# Tuning an antibody Fv against ribosomal protein uL29

The target is large ribosomal subunit protein uL29 from a Candidatus Woesearchaeota archaeon: MKKHQIKQMNSEQVEKKLFELRKELLRLNSQRASGTNIENPGAVKSIRKDIARMLTLKNNSLREVINKQ

The starting Fv has a heavy chain (HC) and a light chain (LC): VH: QVQLQETGGGLVQPGGSMKISCVTSGFTFSDSQMSWVRQSPGKGLEWVAEIDSKALDYTTYYAPSVKGRFTVSRDDSQNMVYLQMNNLRAEDTGIYYCAQRGNLLGNFDYWGQGTTVTVSS VL: DIVLTQTPLTLPVSPGQRATISCRASQSVLLFGINFLNWYQQKPGQPPKLLVHAASVLASGVPARFSGSGSGTDFTLTIHPVEPEDFATYYCQQSVRSRTTFGGGTKLEIK

Predicted starting complex, target first:
């Protein structure tokens, strides 16, 4: 997911996307705990990176907009 | 200088169709979410429709009162946003504003002067 | 949909006095630690103008006599002291959802 796309998302879009990513992360972590690695091992890392990036950009974007004076 | 200017309003009969337009300048239109907000004495301010930027796949959103009858669209090469209004009703009468939607906070940073749509026999 | 209820509908005040306008939301507008509640001023023949965003942050160029407060579902716009140019209609807006909604408006009138 590109930084440019995240910057243009509204609050509800960010909330929904975070929910989807966290749900997928939970699913993949459940598979790993059972000893089954059915999907790309890099998927967990990629999802965690996307979650972290979204939270960082959202927080920075909110501060920027609030302080644009 | 940011400018938004609506055009295309006027008188139309119930059941008729009308297309209104908004030309913009002074901000990065292609990165912006654009909305139509209308105002009438009976309903005050009412958000009507919105279209996302290209980065968000030009996704469209509609208020329940207009869904299925109105279509929002945009032309990024001309910095324009449009609202096609079909099967118009008396309750659609009002001043239609084109507005730039703030990304994350979602307030309306810039508004046009409005174009009046009157649905009457 | 989140319904915003503004009270009063009409608020008569004299210049120099304090005006207090309420906006109540049917659901919380708090998300990511931010209240997605905005206030607009509208004068006749003009589009709305942003006064406050994020419940309490004044927009650029808005005089300090305006202030916003509240959290979750209950919000207040305060004007003190009221100046002659402040007689206008005020609207709240929730922007926590893409399907944004406005309050019914409060008309500030000279007493």
């Amino acid at each position: 997911m590109k930084k440019h796309q995240i910057k243009q998302m509204n609050s509800e879009q960010v909330e929904k996307k975070l929910f989807e990513l966290r749900k997928e992360l939970l699913r993949l972590n459940s598979q790993r705990a059972s000893g089954t690695n059915i999907e790309n091992p890099g998927a967990v890392k990629s999802i965690r990176k996307d979650i972290a990036r979204m939270l960082t950009l959202k927080n920075n974007s909110l501060r920027e907009v609030i302080n644009k004076q | 200088q940011v400018q938004l200017q609506e055009t295309g309003g006027g008188l139309v009969q119930p059941g008729g169709s009308m297309k209104i337009s908004c030309v913009t300048s002074g901000f990065t239109f292609s990165d912006s979410q654009m909305s139509w907000v209308r105002q009438s004495p009976g309903k005050g301010l009412e958000w009507v429709a919105e279209i996302d930027s290209k980065a968000l796949d030009y996704t469209t959103y509609y208020a329940p009162s207009v869904k299925g009858r109105f279509t929002v669209s945009r032309d990024d090469s001309q910095n324009m946003v449009y609202l096609q209004m079909n099967n118009l009703r008396a309750e659609d009468t009002g001043i239609y504003y084109c507005a730039q939607r703030g990304n994350l906070l979602g307030n309306f940073d810039y508004w046009g002067q409005g174009t009046t749509v009157t649905v009457s026999s | 949909d989140i319904v915003l209820t503004q009270t009063p509908l009409t608020l008569p005040v004299s210049p120099g006095q304090r005006a207090t306008i309420s906006c109540r939301a049917s659901q919380s507008v708090l998300l990511f630690g931010i209240n997605f509640l905005n206030w607009y001023q509208q004068k006749p023949g003009q589009p709305p103008k942003l006064l406050v965003h994020a419940a309490s942050v004044l927009a650029s160029g808005v005089p300090a006599r305006f202030s916003g407060s509240g959290s979750g579902t209950d919000f207040t716009l305060t004007i003190h002291p009221v100046e002659p140019e402040d007689f206008a209609t005020y609207y709240c807006q929730q922007s926590v959802r893409s399907r944004t909604t406005f309050g019914g408006g409060t008309k500030l009138e000279i007493k």

The site combines two mostly helical stretches of the target, His4 to Leu18 and Leu57 to Gln69. Numbering is sequential along each chain. Antibody residues are marked HC or LC; unmarked residues belong to the target. All structures and binding effects here are computed, not measured. Each design is built from, and compared with, the best so far, called the working design.

## Around target Gln8

HC D31F + LC A59W replaces an aspartate hydrogen-bonded to Gln8 and an alanine grazing Gln69. The predicted hold on the target loosens. No reliable pose emerges, so the lost bond and added bulk are only possible causes.

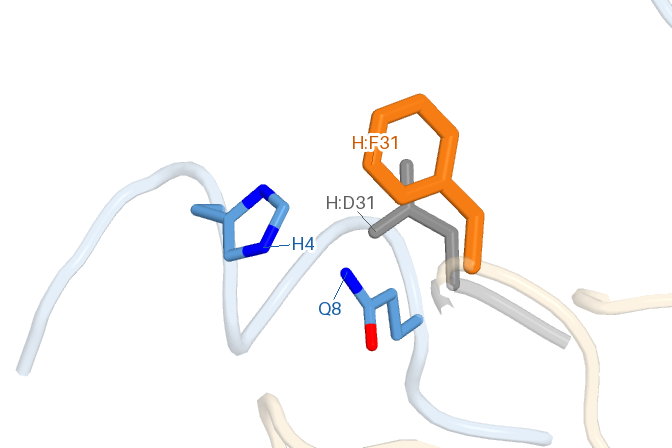
HC D31F overlaid on the earlier pose near His4 and Gln8, with the old side chain gray, the new one orange and target residues blue. The close-ups each come from a single predicted structure, whose polar contacts are dashed; the text counts only contacts that most of the models share.

In HC N103V + LC R97S, the original asparagine rests against Gln8, while the arginine lies against Glu12 and forms a salt bridge with Glu15. Carrying these mutations, the Fv is predicted to bind far worse. Its placement is uncertain, but serine cannot replace the charge pairing.

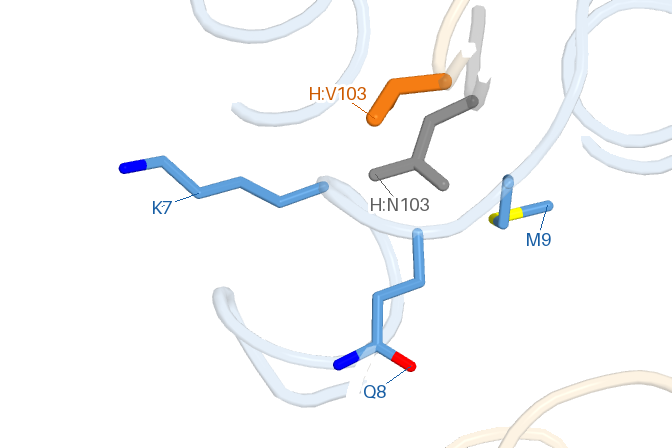
HC N103V overlaid on the earlier pose near Lys7, Gln8 and Met9.

HC N103T + LC F36W changes the same Gln8 contact and enlarges a ring lying against Ser11. The computed verdict is much weaker binding, without a dependable pose. Threonine, like valine, branches close to the backbone and may fit poorly here, though neither is tested alone.

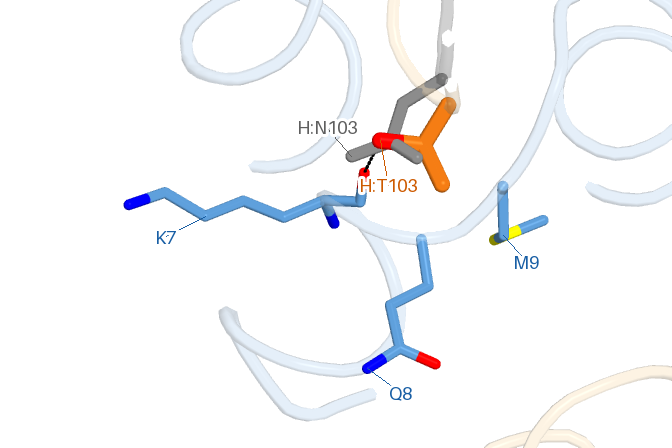
HC N103T near Lys7, Gln8 and Met9.

## The light-chain loops and their neighbors

LC V57P + S95R alters a valine touching Ile66 and a serine whose backbone hydrogen-bonds to Ser11. The modeled complex is about as stable as the working design's, and the pair is not kept. LC Pro57 meets Gln69, and LC Arg95 preserves the bond, which needs only backbone atoms. Nearby, LC Ser98 loses its side-chain bonds to Asn10 and Glu12.

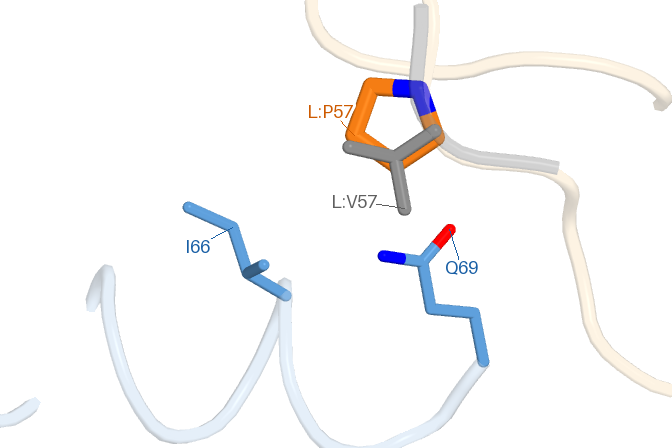
LC V57P near Ile66 and Gln69.

LC L31P + F32L changes neighbors that both touch Ser11 and Glu15, the phenylalanine also reaching Val14 and Leu18. Calculations indicate that this disfavors complex formation. The pose is unresolved; proline may distort the loop, and leucine may cover less nonpolar surface.

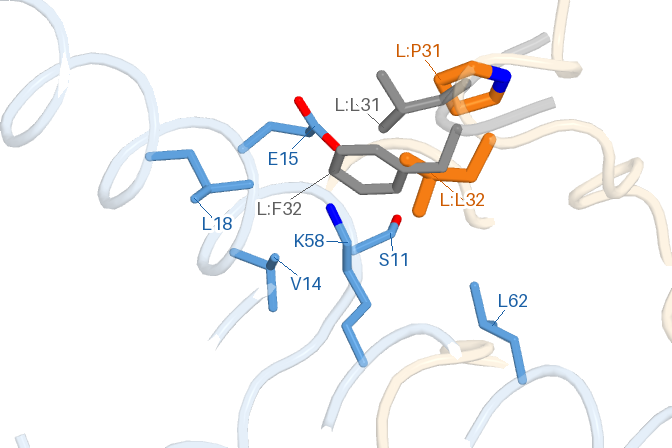
LC L31P and F32L near Ser11, Val14, Glu15 and Leu18.

HC S53L + LC S98W replaces serines that hydrogen-bond to Gln8 and to Asn10 and Glu12, respectively. The predicted grip loosens sharply. No trustworthy pose results, plausibly because bulky groups displace small hydroxyls from polar surroundings.

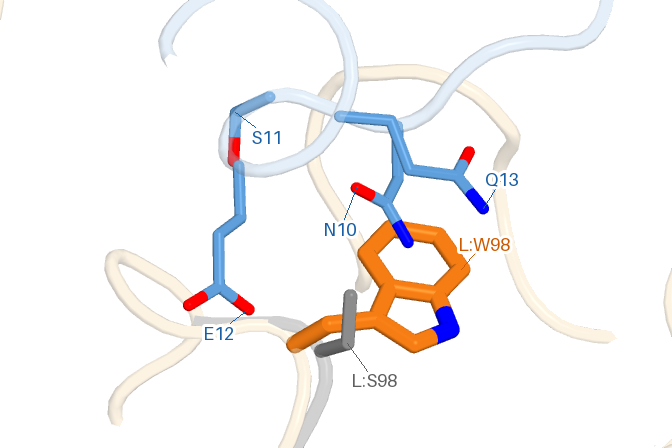
LC S98W overlaid on the earlier pose near Asn10 and Glu12.

HC L104V + LC R99L shortens a leucine nestled against Ser61 and Leu62 and replaces an arginine skimming Glu12. Predicted binding is severely impaired. The arrangement is unclear, but valine may be too short to reach the helix.

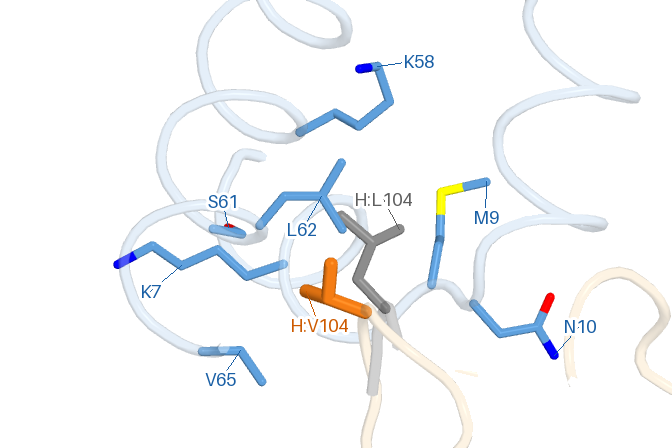
HC L104V overlaid on the earlier pose near Lys58, Ser61 and Leu62.

HC D31T + LC R97Y changes the hydrogen-bond partner of Gln8 and the salt-bridge partner of Glu15. Computed binding worsens greatly. With no reliable pose, the missing positive charge is again a suspect.

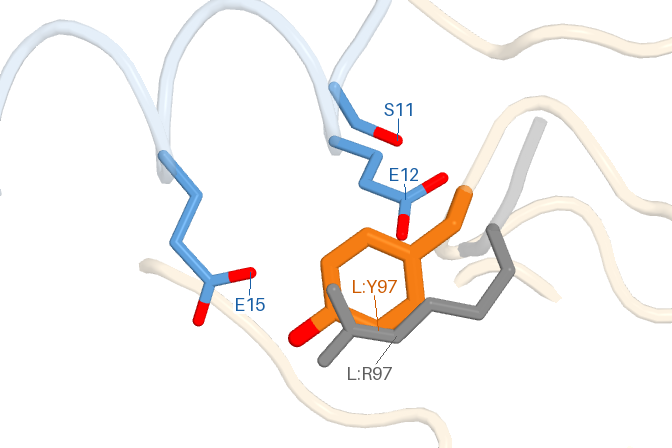
LC R97Y overlaid on the earlier pose near Glu12 and Glu15.

LC I34T + L58Y replaces an isoleucine against Leu62 and Ile66 and a leucine whose backbone bonds to Gln69. Modeled stability is essentially unaffected, and the working design stays. LC Thr34 only brushes Leu62, LC Tyr58 finds no lasting partner, and HC Leu105 leaves Val65. These contacts therefore seem dispensable.

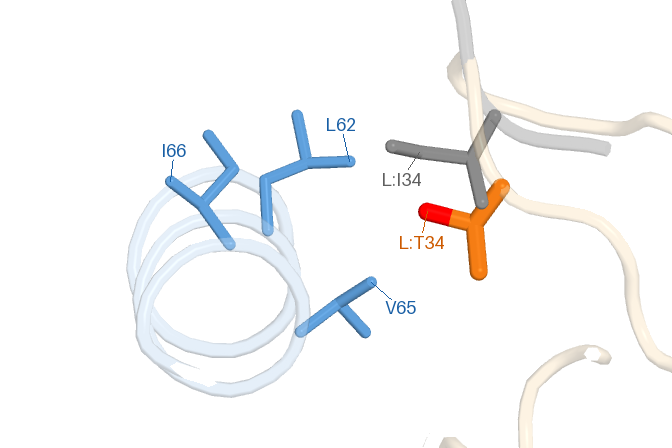
LC I34T near Leu62, Val65 and Ile66.

## The heavy-chain loops and their neighbors

HC L56T + L105M changes one leucine covering Gln8 and Met9 and another touching Val65. Calculations strongly disfavor this complex and leave its geometry uncertain. Since the previous design tolerates losing the Val65 contact, reduced packing at HC position 56 is a plausible cause.

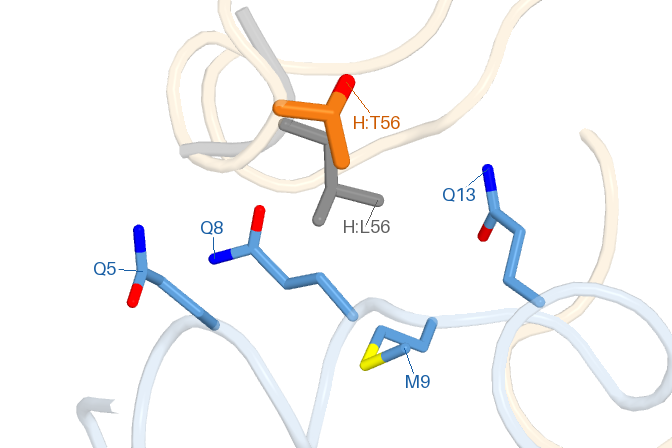
HC L56T overlaid on the earlier pose near Gln8 and Met9.

HC D31Y + LC R97Y puts tyrosines in place of the aspartate bonded to Gln8 and the arginine paired with Glu15. The predicted hold becomes far looser, with no credible pose. Every design lacking this positive charge has fared badly, though always with a second mutation.

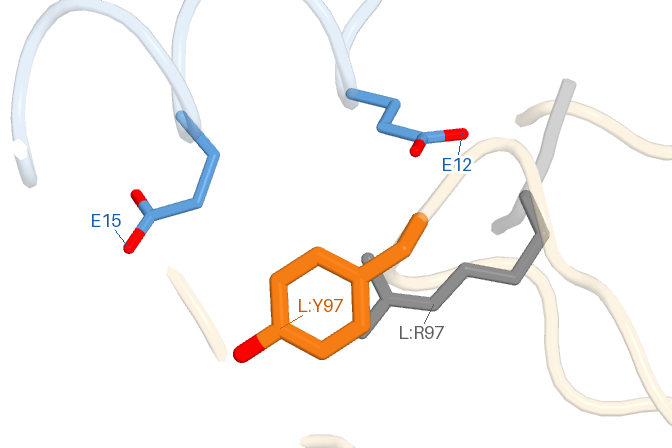
LC R97Y near Glu12 and Glu15.

HC L104I + LC F36W reshapes the contact with Ser61 and Leu62 and enlarges the ring beside Ser11. The Fv is expected to bind much worse, and cannot be placed reliably. Early branching may not suit HC position 104, but the tryptophan, now present in two poor designs, could equally be responsible.

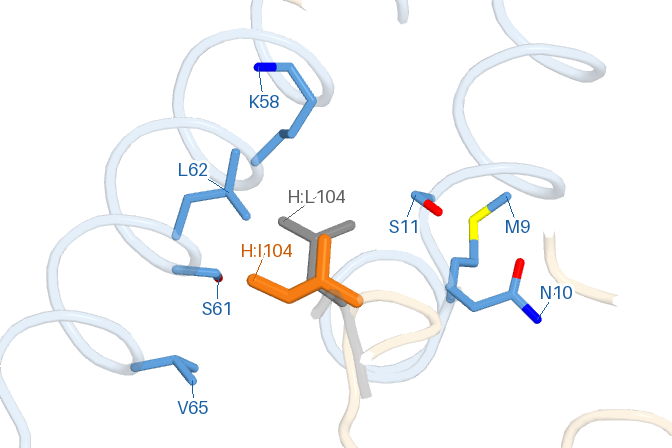
HC L104I overlaid on the earlier pose near Ser61, Leu62 and Val65.

HC D31Y + D109K replaces the aspartate bonded to Gln8 and another with no lasting target contact. The computed verdict is improved binding, and this becomes the working design. HC Tyr31 lies against Gln8, HC Lys109 stays clear of the target, and HC Leu104 loses Leu62. The contacts do not establish which mutation helps, but the tyrosine's acceptability here casts further suspicion on LC R97Y.

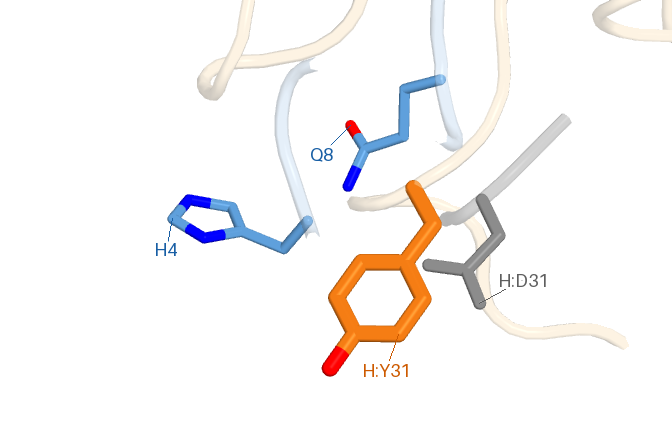
HC D31Y near His4 and Gln8.

## Across the two target helices

LC V57A + S95N trims a valine now touching Val65 and Gln69 and changes the serine backbone-bonded to Ser11. The modeled complex is greatly destabilized, leaving no dependable pose. Proline and arginine are tolerated at these positions, so alanine may be too small, or asparagine may disturb its loop.

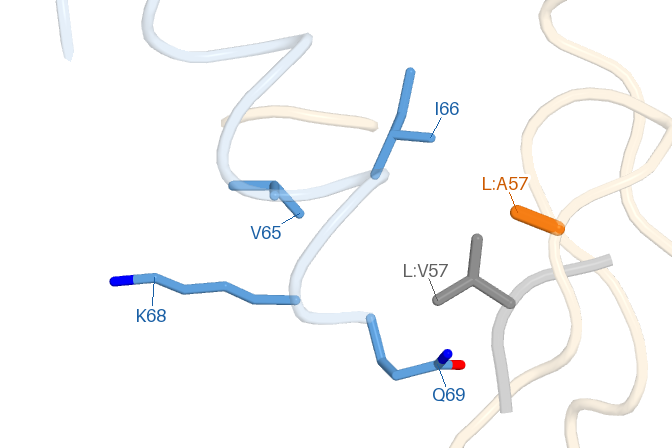
LC V57A near Val65 and Gln69.

LC F32Y + R97K adds a hydroxyl to the ring spanning Ser11, Val14, Glu15, Leu18 and Lys58, and replaces the arginine now salt-bridged to both Glu12 and Glu15. Calculations indicate less favorable binding. LC Tyr32 hydrogen-bonds to Glu15 and Arg63 but leaves Ser11, Val14 and Leu18. LC Lys97 touches Glu12 without forming salt bridges, suggesting that charge alone cannot replace arginine's reach and geometry.

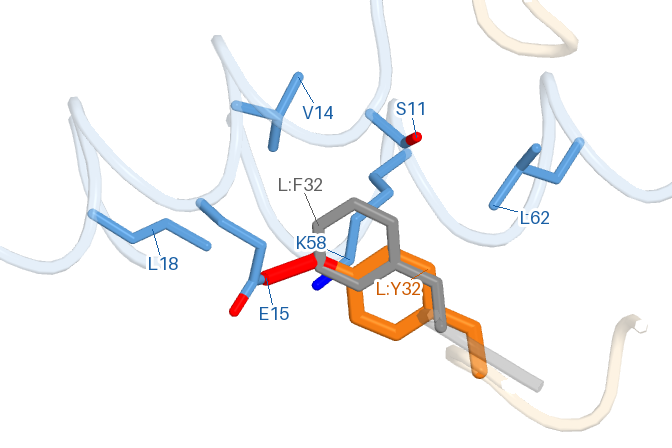
LC F32Y near Val14, Glu15, Leu18, Lys58 and Leu62.

HC Y31D + N103P alters two residues resting on Gln8, the asparagine also bonding to the Lys7 backbone. The predicted hold is roughly unchanged, and the pair is not adopted. HC Asp31 grazes His4 and Gln8, HC Pro103 stays against Gln8, and HC Leu104 gains backbone bonds with Met9 and Ser11. Either the tyrosine contributes little or proline compensates by shaping the loop.

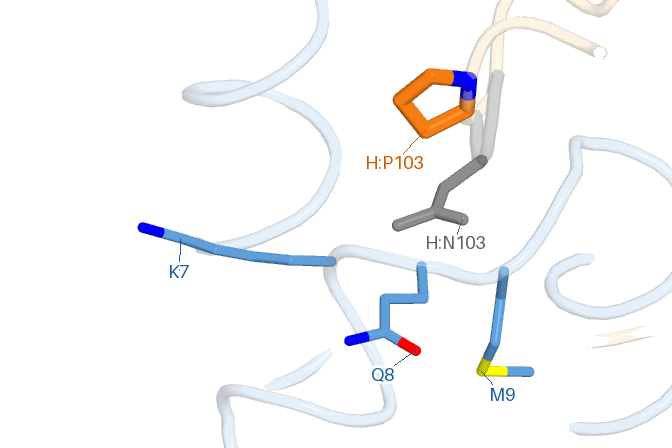
HC N103P near Lys7, Gln8 and Met9.

HC L104F + LC V57K changes a leucine now touching Ser11 and the valine against Val65 and Gln69. Predicted binding improves, making this the working design. HC Phe104 spans Ser11, Val14, Leu57 and Ser61. LC Lys57 keeps the valine's contacts and hydrogen-bonds to the Glu64 backbone, while LC Ser95 loses its Ser11 bond. The ring bridging both helices and the lysine's longer reach could each contribute.

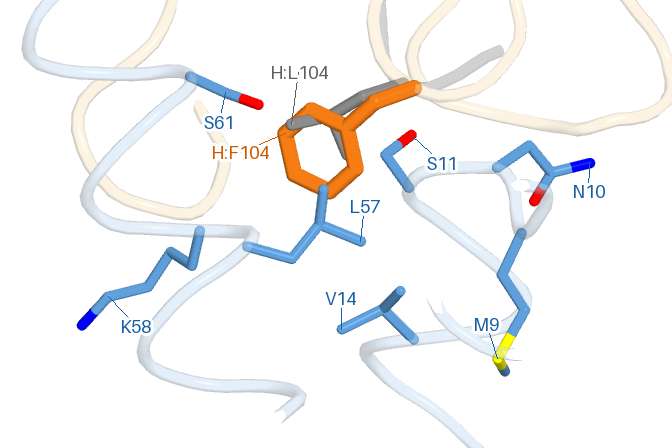
HC L104F near Ser11, Val14, Leu57 and Ser61.

HC G102K + N107Q changes two CDR-H3 residues without persistent target contacts. Computed binding improves, and both mutations are kept. Neither new side chain engages the target steadily, but LC Ser95 regains its Ser11 bond and LC Phe32 loses contact with Ser11. An indirect effect on loop shape is possible; the contacts do not explain the gain.

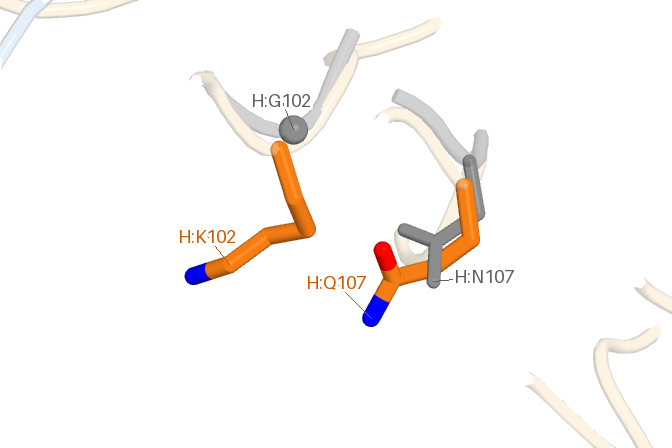
HC G102K and N107Q, with no target residue close enough to be shown.

## The interface as a whole

The best design carries HC D31Y + G102K + L104F + N107Q + D109K and LC V57K. It is predicted to bind far better than the start, with moderate confidence in the modeled interface.

Its sequence is: VH: QVQLQETGGGLVQPGGSMKISCVTSGFTFSYSQMSWVRQSPGKGLEWVAEIDSKALDYTTYYAPSVKGRFTVSRDDSQNMVYLQMNNLRAEDTGIYYCAQRKNFLGQFKYWGQGTTVTVSS VL: DIVLTQTPLTLPVSPGQRATISCRASQSVLLFGINFLNWYQQKPGQPPKLLVHAASKLASGVPARFSGSGSGTDFTLTIHPVEPEDFATYYCQQSVRSRTTFGGGTKLEIK

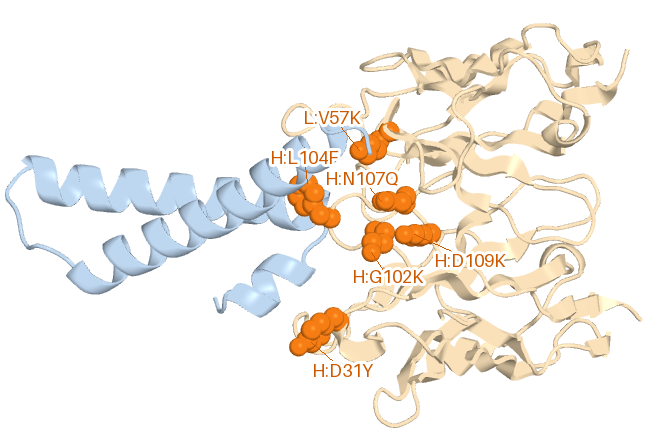
The whole complex, with the target pale blue, the Fv pale orange and side chains differing from the start as orange spheres.

Because mutations come in pairs, preferences at single positions remain inferences. The predictions favor phenylalanines at HC 104 and LC 32, covering Val14 and reaching the opposite helix. They favor arginine at LC 97 against Glu12 and Glu15, and a long lysine at LC 57 reaching the Glu64 backbone. Small serines at HC 53 and LC 98 suit the polar groups of Gln8, Asn10 and Glu12, while leucine at HC 56 covers Met9. The favored CDR-H3 also has HC Lys102, Gln107 and Lys109, none a steady contact.

The predictions argue against replacing LC Arg97, putting bulky groups in place of those serines, tryptophan at LC 36, and valine, threonine or isoleucine where tried at HC 56, 103 and 104. LC 34 and 58, facing the target's C-terminal end, appear more forgiving.